Q: What is the target, and where does the binder sit on it?

A: It is a response regulator transcription factor from Micrococcales, possibly just one domain. An 88-residue minibinder lies against one of its helices and the neighboring loops. The structures here are computed rather than measured, as is every verdict on whether an edit strengthens, weakens or preserves binding.

Q: Here is the target sequence: MTDGREWEMPPSASAVRPGTGTITVVIVDDHLLVADAVASGLHGDHGLAVLAVAGSCAEGLAQVRRHRPRVCLLDQRLPDGLGTDLVPRLLEASPETAVLLVTGDDTVDVLHRAVRAGVMGIVRKGQRVSALRDAILRAAEGVTVLSARDVKRLLPPSGGHRPGPGEDLTPREREVLGLLVQGLAPREIASRLSISYATARNHVQSVIGKLGAHSTLEAVTIALRENIVSGP

And here is the starting binder, our first incumbent: SSEAENSPEDAEVVQNAFLKGFREAGYEEPEALAERAFERLIEPLIRLKERGLYSTPEGQREASPAVRNAMRAIYARKDPDDIDNWFN

Modelled complex:
């Protein structure tokens, strides 16, 4: 139920408006006072515009459905549920939205749940606004956002190996997956391989599908866990 | 979220939002004004915490407009002598 009201933008010395190459953001966090401060800090910088701040899962879904933002910053703990449980519904409502999970919970279980849910990345609470801005810009370009520490914690225990994921990848698809693991955006992949952006996107989708993944981040995680390609 | 109540990182985010606003709006001594605005913001939050209400959804809805109201006053270039009135 919330009022569905857009987050009100403060006047800015920099007159950035949505629809002029602007990266749109919705913030979902029940710590509304801090979320408003973050929104103010992001506003106008580097073409970012925060369209709404929502304090619950229900309000967050409504705002994402309404605004279809380029990026959604999603807190893990909300009064009516967990962010990781909300992610699939957000992606169903707005498939092109990149979701960044913001969490202070350091457990491996939260990491696995977030990756499986389809987030573009994970950001720790307490980051400076500049670091958060950088994560938003990368997510908007289709680059996964995950710290080296979290990557290591998602790797499998040694000693387990089964044939399966990645055996049906073509050599070009393996190349594409390797570049995704290195953090290249699909446009950079296209440039690196001298193919069109549309072709690169098709390869990325084929890789995701063949790995049984639901997102680029999940595909990268599978690639690292199953040692399909060389990773960092 | 209740774990973020008084983290040093969250306080820094709020303080920097005020500082950015005062600098962009062209106030004299923006650092001193941002510090003063933050001190004024904290007072009612302490009372919500004493009542056990700060982390509740109702308490957050009561507290939330304070940053927005202050930022509006900053960008409207309101007289900083009235800063205590900007938070309601």
């Amino acid at each position: 139920m919330t009022d569905g009201r857009e987050w009100e933008m403060p006047p800015s010395a920099s007159a950035v408006r949505p629809g002029t190459g602007t990266i749109t953001v919705v913030i979902v966090d029940d710590h509304l006072l801090v979320a408003d401060a973050v929104a103010s800090g992001l506003h106008g910088d580097h073409g970012l515009a925060v369209l709404a701040v929502a304090g619950s899962c229900a309000e967050g879904l409504a705002q994402v459905r309404r605004h279809r933002p380029r990026v959604c910053l999603l807190d893990q703990r909300l009064p009516d549920g967990l962010g990781t449980d909300l992610v699939p519904r957000l992606l169903e409502a707005s498939p092109e939205t990149a979701v960044l999970l913001v969490t202070g919970d350091d457990t491996v279980d939260v990491l696995h749940r977030a990756v499986r849910a389809g987030v573009m990345g994970i950001v720790r609470k307490g980051q400076r606004v500049s670091a958060l801005r950088d994560a938003i810009l990368r997510a908007a370009e289709g680059v996964t956002v995950l710290s080296a520490r979290d990557v290591k914690r998602l790797l499998p225990p040694s000693g387990g190996h089964r044939p399966g994921p990645g055996e049906d990848l073509t050599p070009r698809e393996r190349e594409v997956l390797g570049l995704l693991v290195q953090g290249l955006a699909p446009r950079e992949i296209a440039s690196r391989l001298s193919i069109s952006y549309a072709t690169a996107r098709n390869h990325v989708q084929s890789v995701i599908g063949k790995l049984g993944a639901h997102s680029t981040l999940e595909a990268v995680t599978i690639a690292l866990r199953e040692n399909i390609v060389s990773g960092p | 979220s209740s774990e973020a109540e008084n983290s040093p990182e969250d306080a820094e985010v709020v303080q920097n939002a005020f500082l950015k606003g005062f600098r962009e709006a062209g106030y004299e001594e923006p650092e001193a004004l941002a510090e003063r605005a933050f001190e004024r913001l904290i007072e009612p939050l302490i009372r919500l915490k004493e009542r056990g209400l700060y982390s509740t959804p109702e308490g957050q809805r009561e507290a939330s407009p304070a940053v927005r109201n202050a930022m509006r006053a900053i960008y409207a270039r309101k007289d900083p002598d009235d800063i205590d009135n900007w938070f309601n």

What does the binder edit Asp10Tyr do?

A: Predicted affinity falls, so the edit is dropped. Asp10, in binder helix 2, rests against target Val34, whereas the mutant cannot be placed reliably. The ring may be too bulky for this spot.

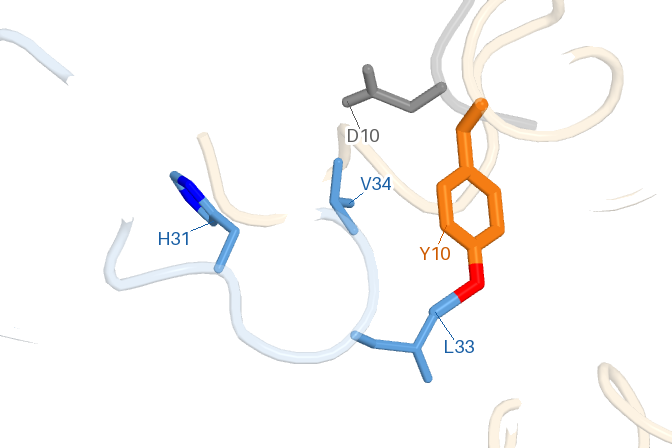
Asp10Tyr is shown near target His31, Leu33 and Val34, with the old side chain gray, the new one orange and target residues blue. Here and below, any dashes link polar atoms that lie close in one sampled model; a bond that most other predictions lack is treated as absent in the text.

Q: What about Pro65Arg?

A: It ranks about level and is not kept. Neither side chain at this helix 4 position touches the target consistently, which probably explains the indifference, although some contacts shift elsewhere.

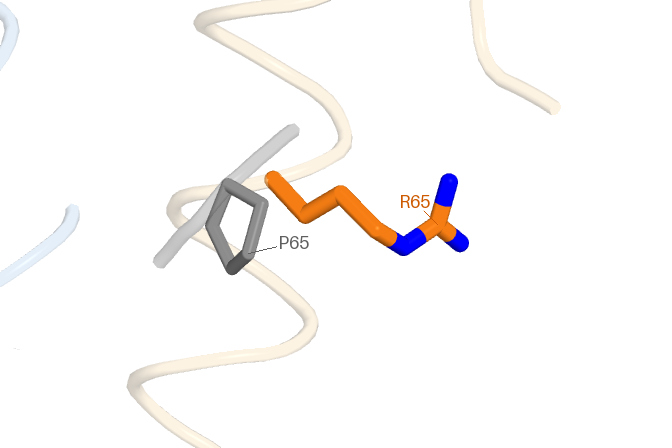
Pro65Arg is shown with no target residue near enough to draw.

Q: How does Ser1Asn + Met71Ile fare?

A: It ranks far lower, and the incumbent stays. Binder Ser1 hydrogen-bonds to target Asp30 and Lys125, while Met71 in helix 4 lies against target Ser40. The mutant has no dependable pose, and either edit could be responsible.

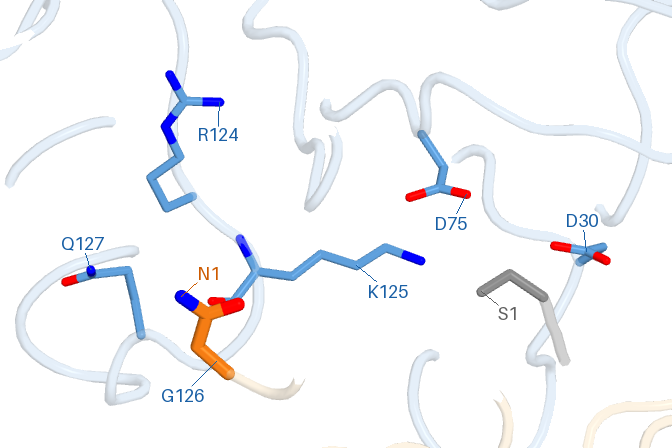
Ser1Asn is overlaid on the earlier design's pose, near target Asp30, Arg124, Lys125 and Gly126.

Q: And Glu24His + Ala63Gly?

A: The pair is computed to be strongly unfavorable and is discarded. Glu24 in helix 2 sits near the like-charged target Asp45, and Ala63 in helix 4 grazes target Leu33. Glycine may destabilize its helix enough to outweigh any relief of repulsion, but the mutant's placement is uncertain and the edits cannot be separated.

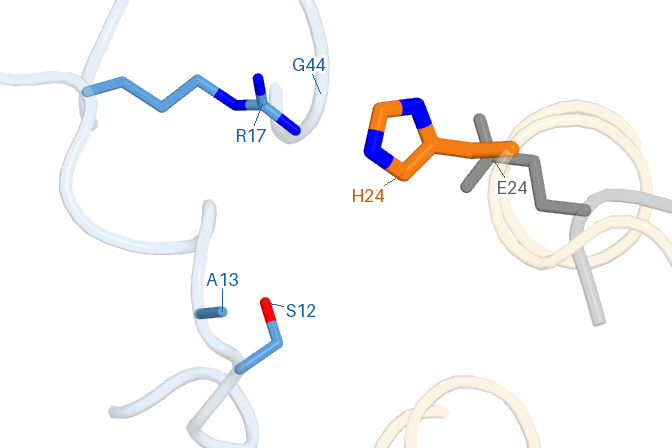
Glu24His is shown with target Ser12, Ala13, Arg17 and Gly44.

Q: What happens with Val67Phe?

A: Predicted affinity rises sharply, and this mutant becomes the incumbent. Both side chains reach from helix 4 to target Leu33, Asp36 and Ala37, so the larger ring presumably fills the same patch better and buries more nonpolar surface. Elsewhere, binder Val14 gains contact with target Leu33 and binder Lys20 bonds to the backbone of target Ser40, while binder Tyr54 loses its hydrogen bond to target His31.

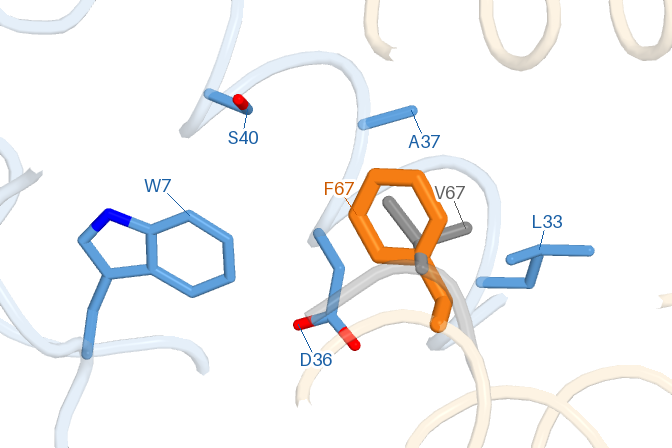
Val67Phe is shown with target Trp7, Leu33, Asp36, Ala37 and Ser40.

Q: How does Val14Ile + Pro65Arg compare with that?

A: It outperforms the incumbent in silico, and both edits carry forward. Ile14 in helix 2 touches target Leu33 and Ala37, as valine does, while Arg65 finds no lasting partner. Binder Gln60 also gains contacts with target Leu32. Since Pro65Arg alone is neutral in the starting binder, isoleucine's extra nonpolar bulk is the likelier cause, though Val14Ile is not assessed by itself.

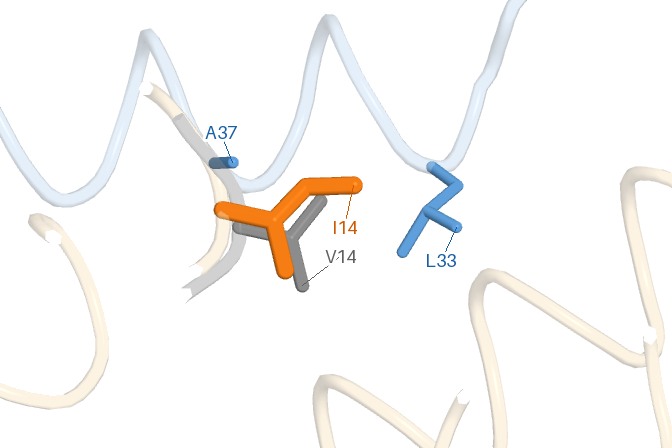
Val14Ile is shown beside target Leu33 and Ala37.

Q: What does Ala17Tyr do?

A: It ranks far lower and is rejected. Ala17 in helix 2 sits against target Ala37, and with tyrosine no trustworthy pose emerges. Two facing alanines let helices approach closely, so there is probably no room for a ring.

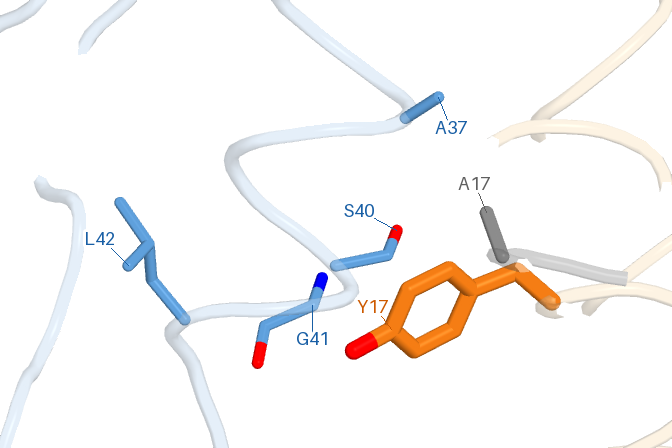
Ala17Tyr is shown with target Ala37, Ser40, Gly41 and Leu42.

Q: And Glu5Asn + Glu12Asn?

A: Predicted affinity holds about steady, so the incumbent remains. Position 5 in helix 1 only brushes target His31 either way. In helix 2, Asn12 gives up the glutamate's salt bridge to target Arg128, suggesting that this bridge adds little, as is common when water competes for the charges.

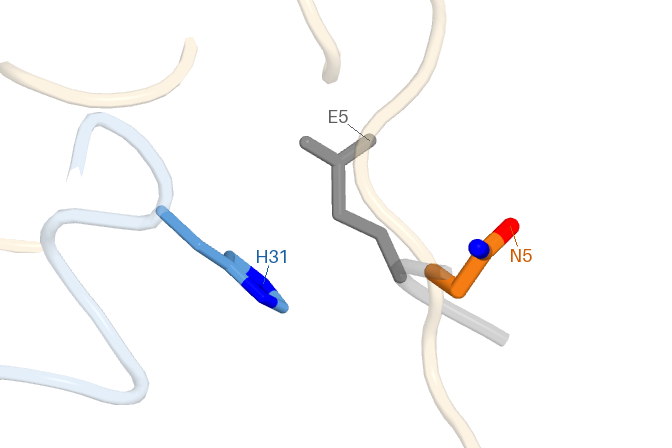
Glu5Asn is shown near target His31.

Q: What about the reversal, Phe67Val?

A: It underperforms by a wide margin in silico, and phenylalanine stays. The ring spans target Leu33, Asp36, Ala37 and Ser40, while valine here reaches only Leu33. The swap gives a consistent answer in both directions, which supports the idea that this patch needs filling.

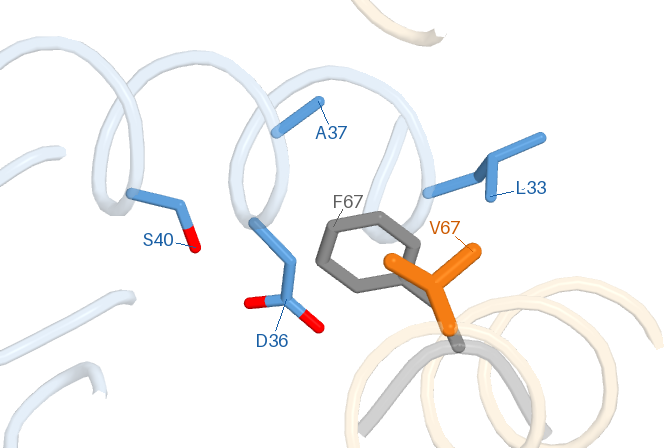
Phe67Val is shown with target Leu33, Asp36, Ala37 and Ser40.

Q: How does Ser55Glu + Gln60Arg rank?

A: About the same, and neither edit is kept. Binder loop position 55 has no stable target contact before or after. Gln60 in helix 4 lies against target His31 and Leu32 and hydrogen-bonds to the backbone of Leu32 and Leu33. Arginine instead forms a salt bridge with target Asp30 and a hydrogen bond with His31, apparently an even trade.

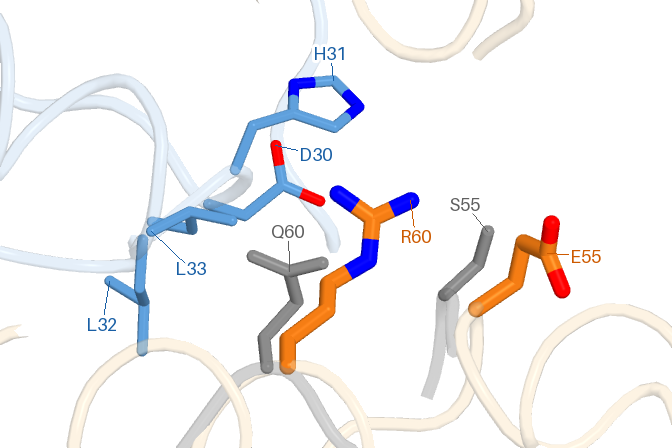
Gln60Arg and Ser55Glu are shown with target Asp30, His31, Leu32 and Leu33.

Q: What comes of Tyr54Met + Ser64Asn?

A: Predicted affinity falls steeply, and the incumbent stands. Tyr54, in a binder loop, leans on target His31 and hydrogen-bonds to it, and methionine does neither. Asn64 in helix 4 keeps serine's contacts with target Leu32 and Asp36 and adds a bond to the Leu32 backbone. Meanwhile, binder Gln60 loses its bond to target Leu33, and binder Arg68 leaves target Trp7. The cost could come from the missing tyrosine, from asparagine displacing its neighbors, or from both.

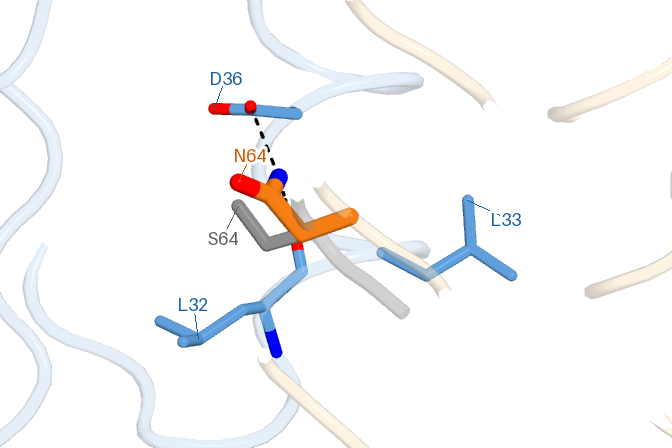
Ser64Asn is shown with target Leu32, Leu33 and Asp36.

Q: And Glu9Gln?

A: It is computed to be roughly neutral and is not adopted. Both side chains reach from helix 2 to target Gly126, so the charge seems unimportant there.

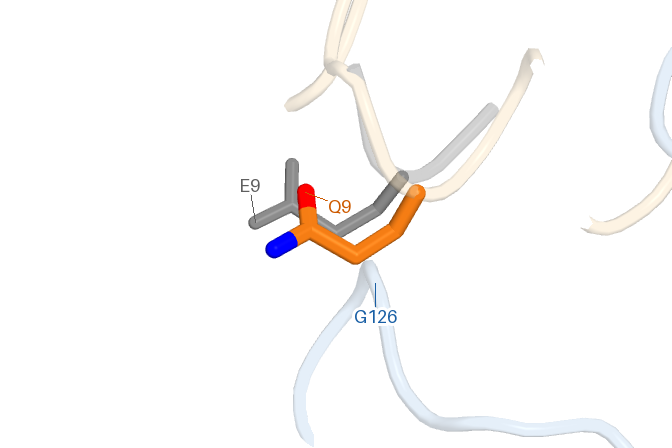
Glu9Gln is shown beside target Gly126.

Q: What does Gln60Thr do?

A: This mutant ranks lower, so glutamine stays. Threonine only skims target Asp30 and Leu32, without glutamine's backbone hydrogen bonds or its contact with target His31. Given that arginine is tolerated, the position seems to need a polar side chain long enough to reach a partner.

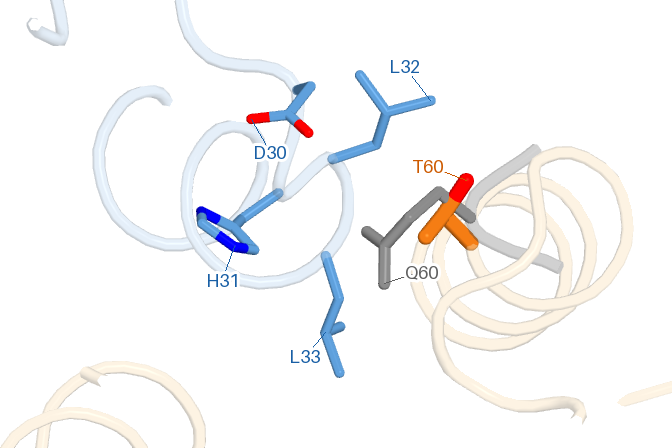
Gln60Thr is shown with target Asp30, His31, Leu32 and Leu33.

Q: How about Ser64Ala?

A: Predicted affinity is essentially unchanged, and the incumbent remains. Alanine still touches target Leu32 but cannot hydrogen-bond to target Asp36, so serine's bond appears dispensable.

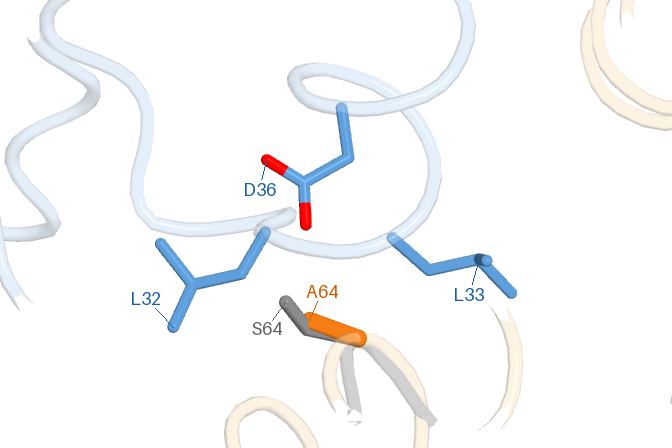
Ser64Ala is shown with target Leu32, Leu33 and Asp36.

Q: What happens with Glu5Ile?

A: It roughly ties in silico and is not carried forward. The glutamate's glancing contact with target His31 disappears, and isoleucine makes no consistent replacement. This position looks peripheral.

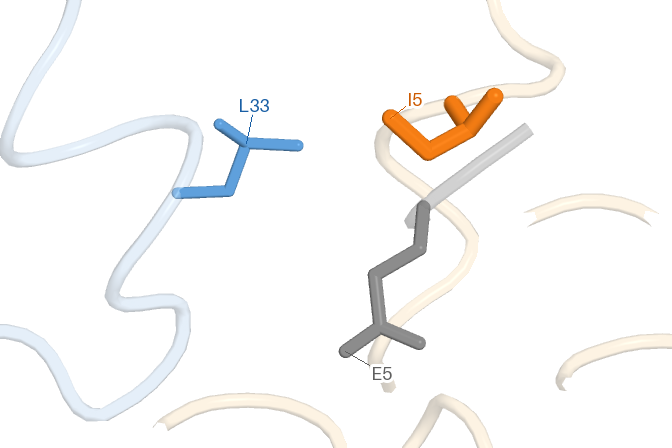
Glu5Ile is shown near target Leu33, with the old binder overlaid on the new pose.

Q: Which design is best overall?

A: The one carrying Val14Ile + Pro65Arg + Val67Phe. It ranks far higher than the start, and its interface is predicted with confidence.

Its sequence is: SSEAENSPEDAEVIQNAFLKGFREAGYEEPEALAERAFERLIEPLIRLKERGLYSTPEGQREASRAFRNAMRAIYARKDPDDIDNWFN

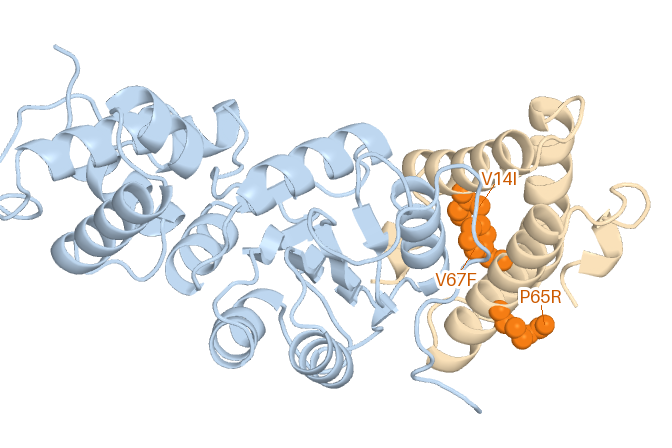
The whole final complex is shown with the target pale blue, the binder pale orange and the side chains that differ from the start as orange spheres.

Q: So what does this target want from a binder?

A: The predictions favor well-fitted nonpolar packing along the target helix bearing Leu33, Ala37 and Ser40. On the binder, that means above all a large aromatic side chain at 67, along with a small one at 17 and probably isoleucine at 14. Around this core, they favor a long polar residue at 60, glutamine or arginine, and aspartate over tyrosine at 10.

The charges at binder positions 5, 9 and 12 and the hydroxyl at 64 seem to matter little. The substitutions to avoid are tyrosine at 10 or 17, valine at 67 and threonine at 60. The predictions also favor keeping binder Ser1 with Met71, Glu24 with Ala63, and Tyr54 with Ser64 over the paired replacements, although the harm cannot be assigned to either member of any pair.